# Shaping a two-helix binder to a mycobacterial polyketide cyclase

The surface covered by this binder lay on a polyketide cyclase from Mycobacteriaceae, where several loops met a helical stretch and parts of two strands. Much of it was nonpolar, with lysine and arginine side chains along one edge. The binder, a 65-residue miniprotein, lay across it with two helices. All structures and binding outcomes described here came from computation, and none was measured.

Target sequence: MLMPSFKLQPLVESDFNTSDFVYTFSTPLPKDAATVWAELNGESPLHWCKAINKIGWTSPEPRGVGSTRTAKLALPGAAVNERFIVWEESPERYRNAFTVETATFPGTKRFGELYEVVGTATGSLFTWSFFIEPTLGFTRHLKPVIRRGLSGLITDTQKHFA

Starting binder: FSAADLAFLAFILYQIAYADSDDGDDEDGKKTKKFLVLVYLYAVKVAALAADDADDDEEEEEEEQ

The predicted pose of the binder on its target:
Amino acid sequence: MLMPSFKLQPLVESDFNTSDFVYTFSTPLPKDAATVWAELNGESPLHWCKAINKIGWTSPEPRGVGSTRTAKLALPGAAVNERFIVWEESPERYRNAFTVETATFPGTKRFGELYEVVGTATGSLFTWSFFIEPTLGFTRHLKPVIRRGLSGLITDTQKHFA
Amino acid sequence: FSAADLAFLAFILYQIAYADSDDGDDEDGKKTKKFLVLVYLYAVKVAALAADDADDDEEEEEEEQ
């Protein structure tokens, strides 16, 4: 059975500065920033998240702006194609973000994520921001429900690096 | 309220149900997830068919957000 394909509108970096559609989670991790970053962008990104079946790179190395991934989610048939629009690496601070270009499901106008890993005295601070703009009108009332749906990804990450 | 909106809501509810099910599910959790998958897949199919119809009838005055 062919899965449908729905196009999303692209994000730019500044969209992650808005509060209306952004959901931000931060957690300290006991591993240093370089270690966390290497696993986030390795051969099997986020393989520890229960809600994610598999993420695979669809562009050649080297990684950076313009790199692409396909993420197959645990929900059967749910997949997204991602393109990185931000990629910054410096001592003790790593940051990237992607926009979703297409998905196998409708209902989201714009979707993307931003990852930040900052070195700390005890390991690192990982920040995961989600930009989710549903096509539903007046979706501000759904923010707590959407945030609840995202929280498991952060919990699984805490457990993985514990 | 459209099929696209239903697919989005089913997706979110599935994510919550999946996040709450540590160490496997009891029978009620499995039934809930299966129900949400069926609702999601149905809503996605209906939304895809509606999008095809909209493309055929597309006018500059018609809008969908």

Each trial made one or two swaps in the best design so far, called the parent, and was compared with that parent.

## The helix faces and the connecting loop

Trial 1 made the swap A47P, and predicted binding was weaker. Binder A47, in the second helix, had rested against target F6 and P106, but with proline there the complex could not be modelled with confidence. Proline lacks the backbone NH that a helix uses for hydrogen bonding, so it probably distorted this stretch. The starting design remained the parent.

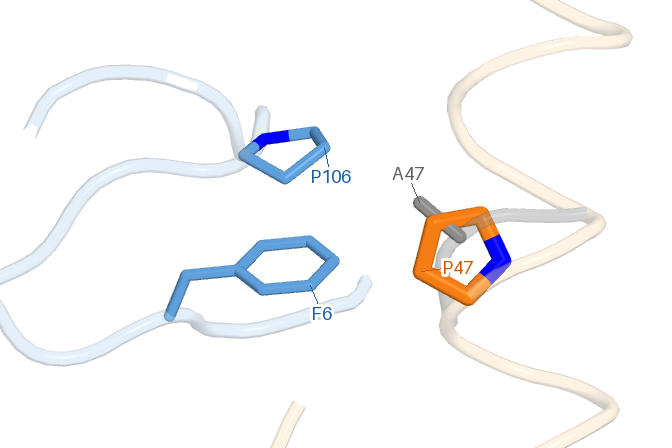
A47P beside target F6 and P106, with the old side chain in gray, the new one in orange and target residues in blue. The close-ups each come from a single predicted structure, whose polar contacts are dashed; the text counts only contacts that most of the models share.

Trial 2 combined I12L and Y18W in the first helix, and predicted affinity held about level. Leucine at binder position 12 touched target V145 and I146, as isoleucine had. Tryptophan at 18 kept the tyrosine's contacts with target K50 and A74 but lost target A51. Both swaps preserved the general character of the side chain, which may explain why the pair mattered little. Neither was kept.

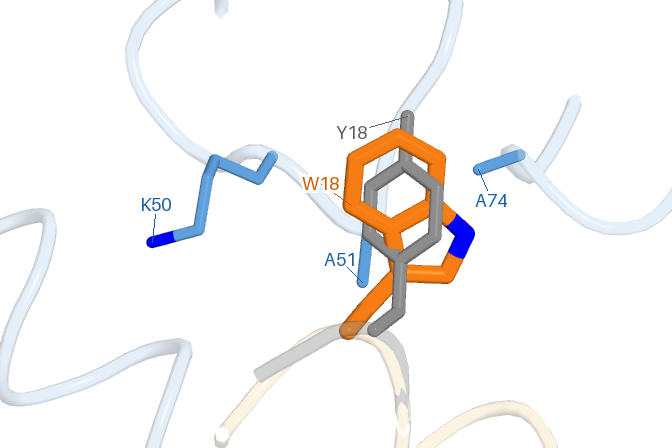
Y18W with target K50, A51 and A74.

In trial 3, S21Y left predicted binding essentially unchanged. Binder position 21 sat in the loop between the helices, and neither serine nor tyrosine made a lasting contact with the target. The ring apparently had nothing to lean on, and serine stayed.

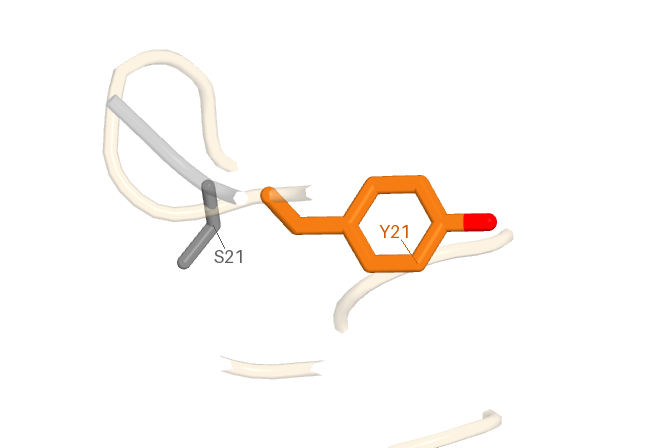
S21Y, with no target residue near enough to be drawn.

V44T, in trial 4, was computed to be neutral. Binder V44 on the second helix had touched target P4, F105 and P106, while threonine touched P4, F6 and P106. The two side chains have nearly the same branched shape, which likely let threonine fill the space despite its hydroxyl. The parent kept valine.

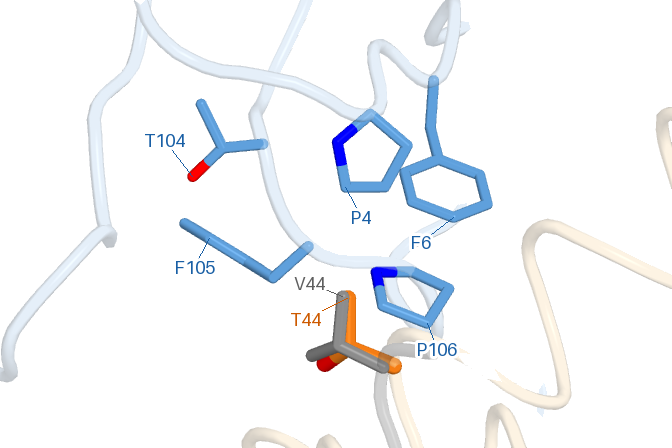
V44T among target P4, F6, T104, F105 and P106.

## Along the first helix and its neighbors

Trial 5 paired F1L with Y40I, and predicted affinity fell sharply. Binder F1, at the tip of the chain, had leaned on target L136, and binder Y40 in the second helix had lain against target L75 and F105. The variant had no reliable modelled placement on the target. Trading two broad rings for smaller aliphatic groups may have removed needed nonpolar surface, but the loss could not be assigned to either swap alone. Both were dropped.

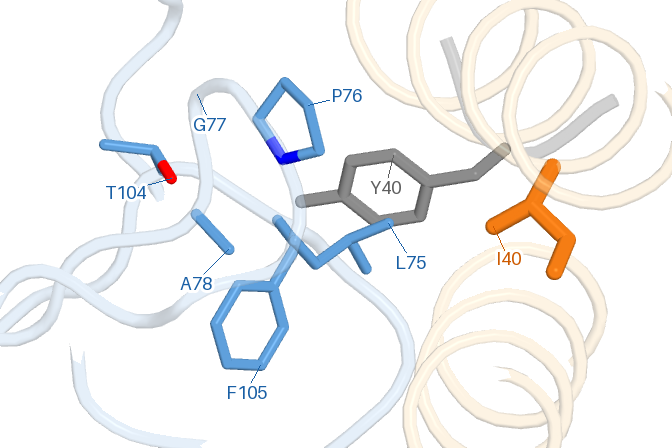
Y40I, with the variant laid onto the parent's pose, near target L75, P76, G77, A78, T104 and F105.

With Q15N in trial 6, predicted binding stayed about the same. Asparagine, a carbon shorter than glutamine, still reached target G149 from the binder's first helix, and binder D22 picked up a packing contact with target K50. The length of the amide side chain seemed unimportant here, and the swap was not adopted.

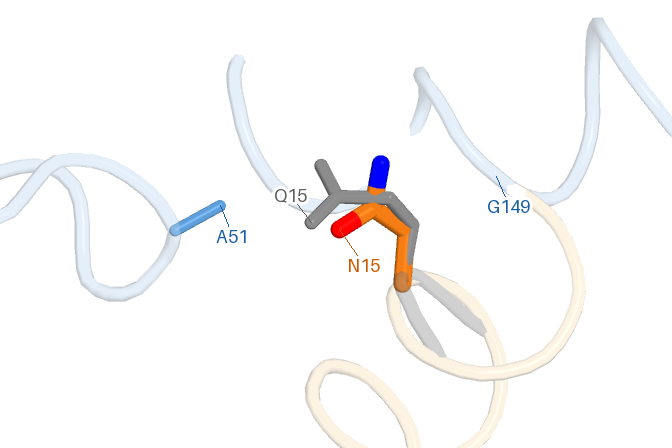
Q15N near target A51 and G149.

Trial 7 introduced A7F, which was computed to be strongly unfavorable. Binder A7 had sat against target P106, and with phenylalanine the model no longer settled on a trustworthy complex. Where a methyl group already reaches the target, there may be no room for a ring, so crowding was the likely cause. Alanine stayed.

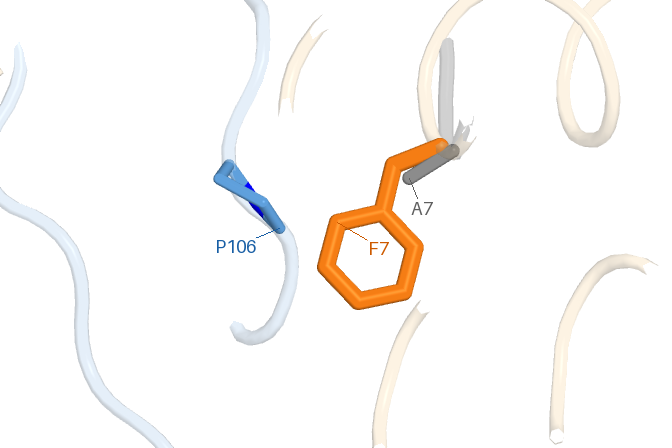
A7F next to target P106.

Trial 8 tried S21L, and predicted affinity hardly moved. Like serine and tyrosine, leucine found no consistent partner on the target from this binder loop, although binder Y18 lost its contact with target A51. Position 21 appeared to lie outside the interface, and the parent was unchanged.

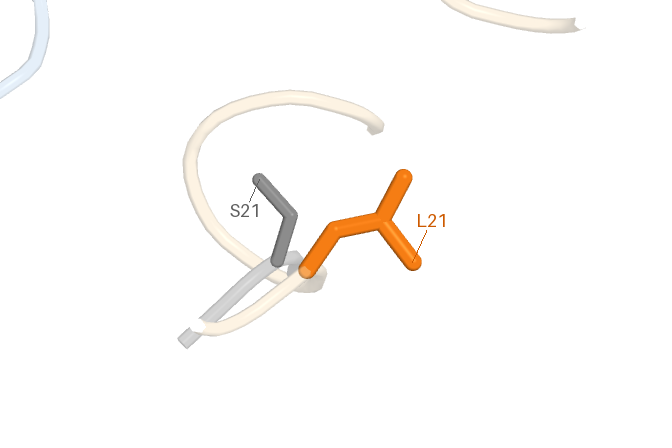
S21L, with no target residue within drawing range.

## The target's N-terminal stretch and the opposite helix

In trial 9, the binder swap A51R was predicted to improve binding. Alanine at this point on the second helix had made no regular contact with the target. Arginine hydrogen-bonded to the backbone of target S5 and lay against target F6. Its length probably explained the gain, since it offers both a nonpolar stem for an aromatic neighbor and a tip that can donate hydrogen bonds to exposed backbone. This variant became the parent.

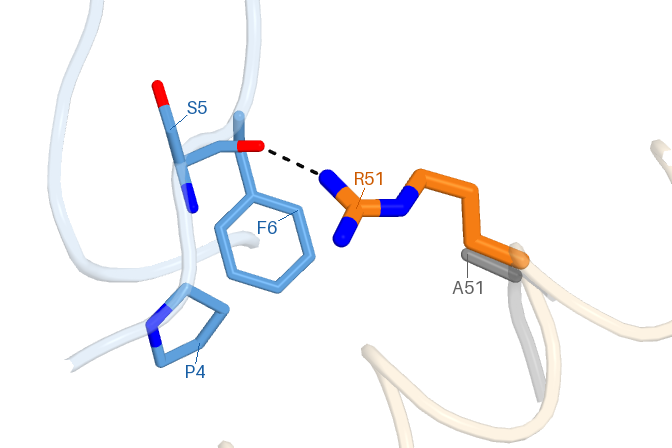
Binder swap A51R beside target P4, S5 and F6.

Trial 10 repeated Q15N on the new parent, again with no real change in predicted binding. Either amide at binder position 15 touched target G149, so the shorter one offered nothing new. Glutamine was retained.

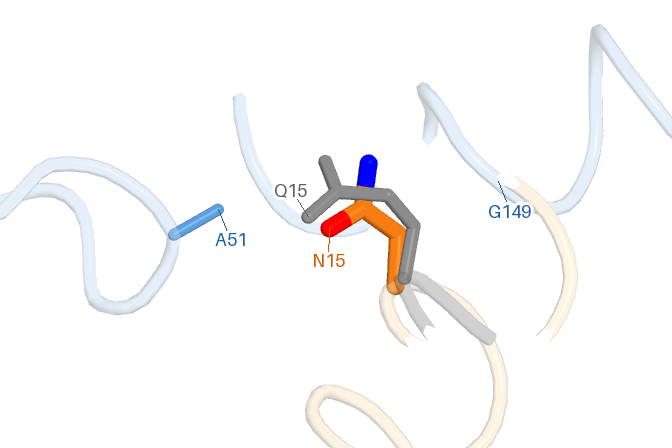
Q15N with target A51 and G149.

A48V followed in trial 11 and was computed to be neither favorable nor unfavorable. Binder A48 had touched target P4, and valine reached target F6 as well, but binder V44, one turn away, lost P4. The extra bulk seemed to redistribute the packing without improving it, and it was not carried forward.

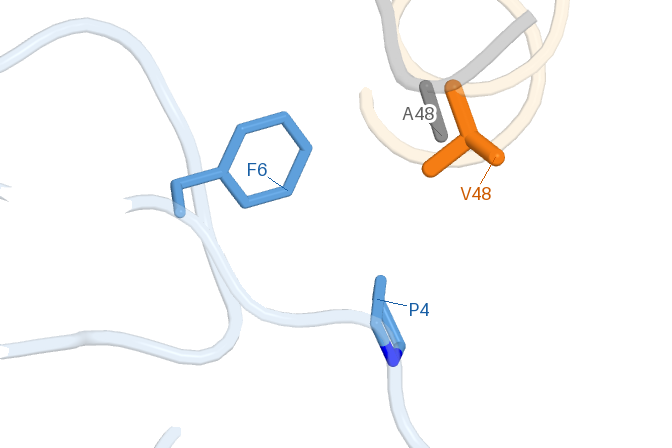
A48V against target P4 and F6.

Trial 12 made the swap D5K, and predicted binding was much weaker. Binder D5, early in the first helix, had hydrogen-bonded to target T135 and touched target L136. With lysine, no dependable bound arrangement emerged. Aspartate is a short hydrogen-bond acceptor, whereas lysine is a long donor of opposite charge, so it probably could not reproduce that bond. The parent kept D5.

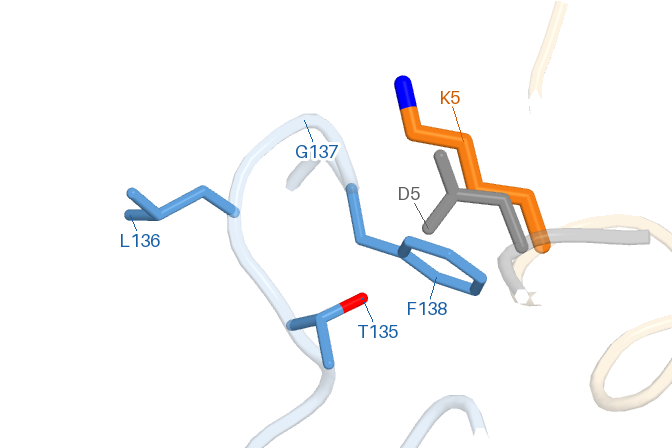
D5K near target T135, L136, G137 and F138.

## Around target K50, L75 and G149

Predicted affinity rose with Y18V in trial 13. In the parent, binder Y18 had touched target K50 and A74. Valine touched target K50 and A51, while binder Y14 took over the contact with A74. A compact side chain may have let the first helix settle more comfortably, which would also fit the lack of gain from the pair containing the bulky Y18W. Y18V joined A51R in the parent.

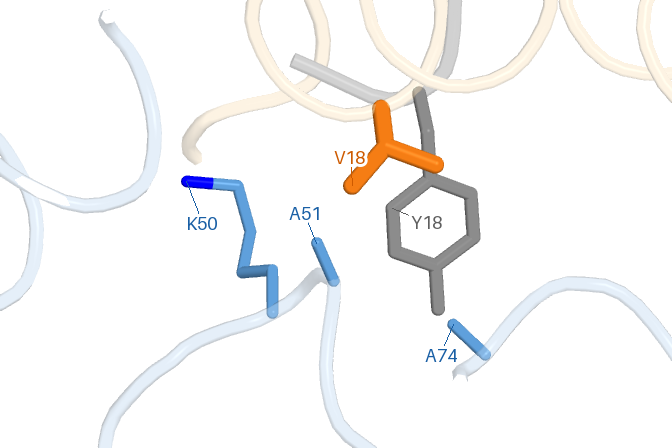
Y18V with target K50, A51 and A74.

Trial 14 brought V37T and Y40F together on the second helix, and predicted binding was stronger. Threonine at binder position 37 kept valine's contact with target P76 and added target L75. Phenylalanine at 40 kept target L75 and F105 and added target A78, and binder V44 gained target F6. Removing the tyrosine hydroxyl may have suited this nonpolar patch, but neither swap was tried alone, so the credit belonged to the pair. Both were carried forward.

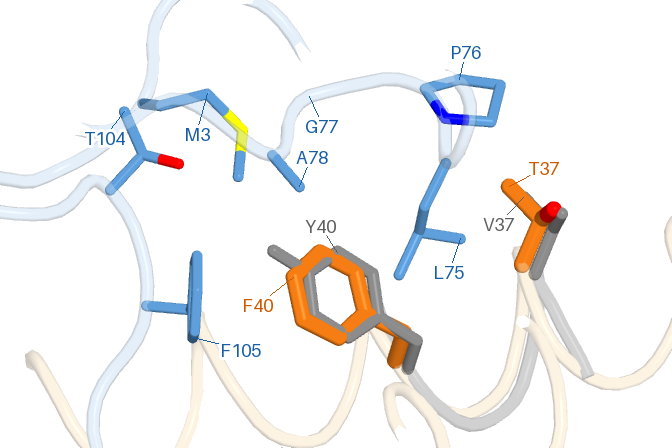
Y40F and V37T near target M3, L75, P76, G77, A78, T104 and F105.

Trial 15 combined L9I and Q15F, leaving predicted affinity about where it was. Isoleucine at binder position 9 added target L136 to the existing contact with target L142. Phenylalanine at 15 reached target A51 and L73 as well as G149, while binder V44 lost target F6. The wider coverage brought no net gain, and neither swap was kept.

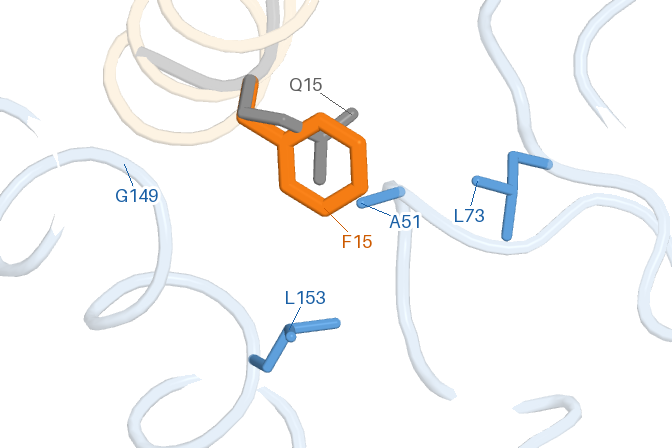
Q15F among target A51, L73, G149 and L153.

In trial 16, Q15F alone was computed to be neutral. The ring again met target A51, L73 and G149. Binder I16 gained target V145, and binder V44 again lost target F6. These shifts may have offset each other, though the contacts gave no firm explanation. The parent stood.

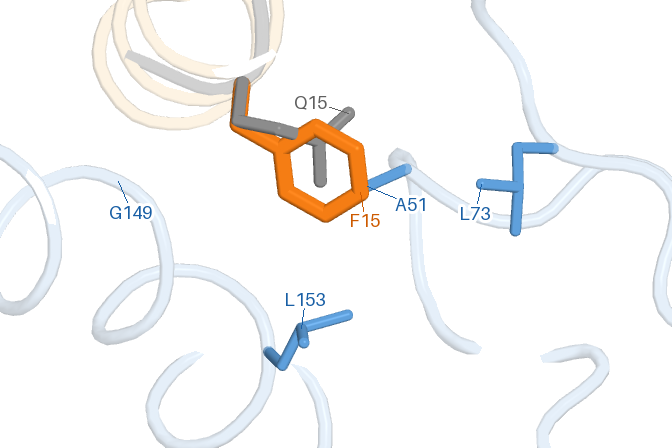
The single swap Q15F with target A51, L73, G149 and L153.

## The interface as a whole

The best design came from trial 14 and carried Y18V, V37T, Y40F and A51R. Its predicted binding was far stronger than that of the starting design, and its interface was modelled with confidence.

Final binder: FSAADLAFLAFILYQIAVADSDDGDDEDGKKTKKFLTLVFLYAVKVAALARDDADDDEEEEEEEQ

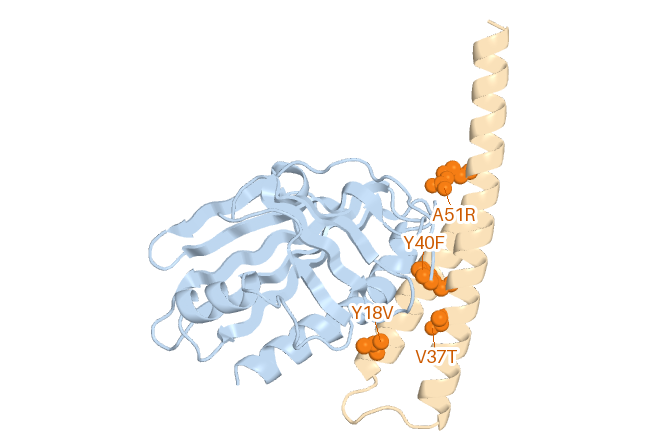
The final complex, with the target in pale blue, the binder in pale orange and side chains that differ from the start as orange spheres.

The modelled interface had a nonpolar center. Binder F8 lay against target I132, P134 and I146, binder F11 against target L73, L75 and F105, and binder I12 against target V145 and I146. At the edge, binder D20 formed a salt bridge with target R148, and binder D22 with target K50 and K159. Of these binder positions only 12 was varied, so their roles were inferred from the structure.

Where swaps were tried, the predictions favored aspartate at binder position 5 for target T135, alanines at 7 and 47 beside target P106, a compact valine at 18 near target K50, and arginine at 51 to reach target S5 and F6. They also favored threonine at 37 together with phenylalanine at 40 against the target's L75 loop. Binder positions 15, 21, 44 and 48 tolerated the alternatives tried without benefit. The changes to avoid, by these predictions, were lysine at 5, a bulky ring at 7, proline at 47, and losing the aromatic rings at 1 and 40 together.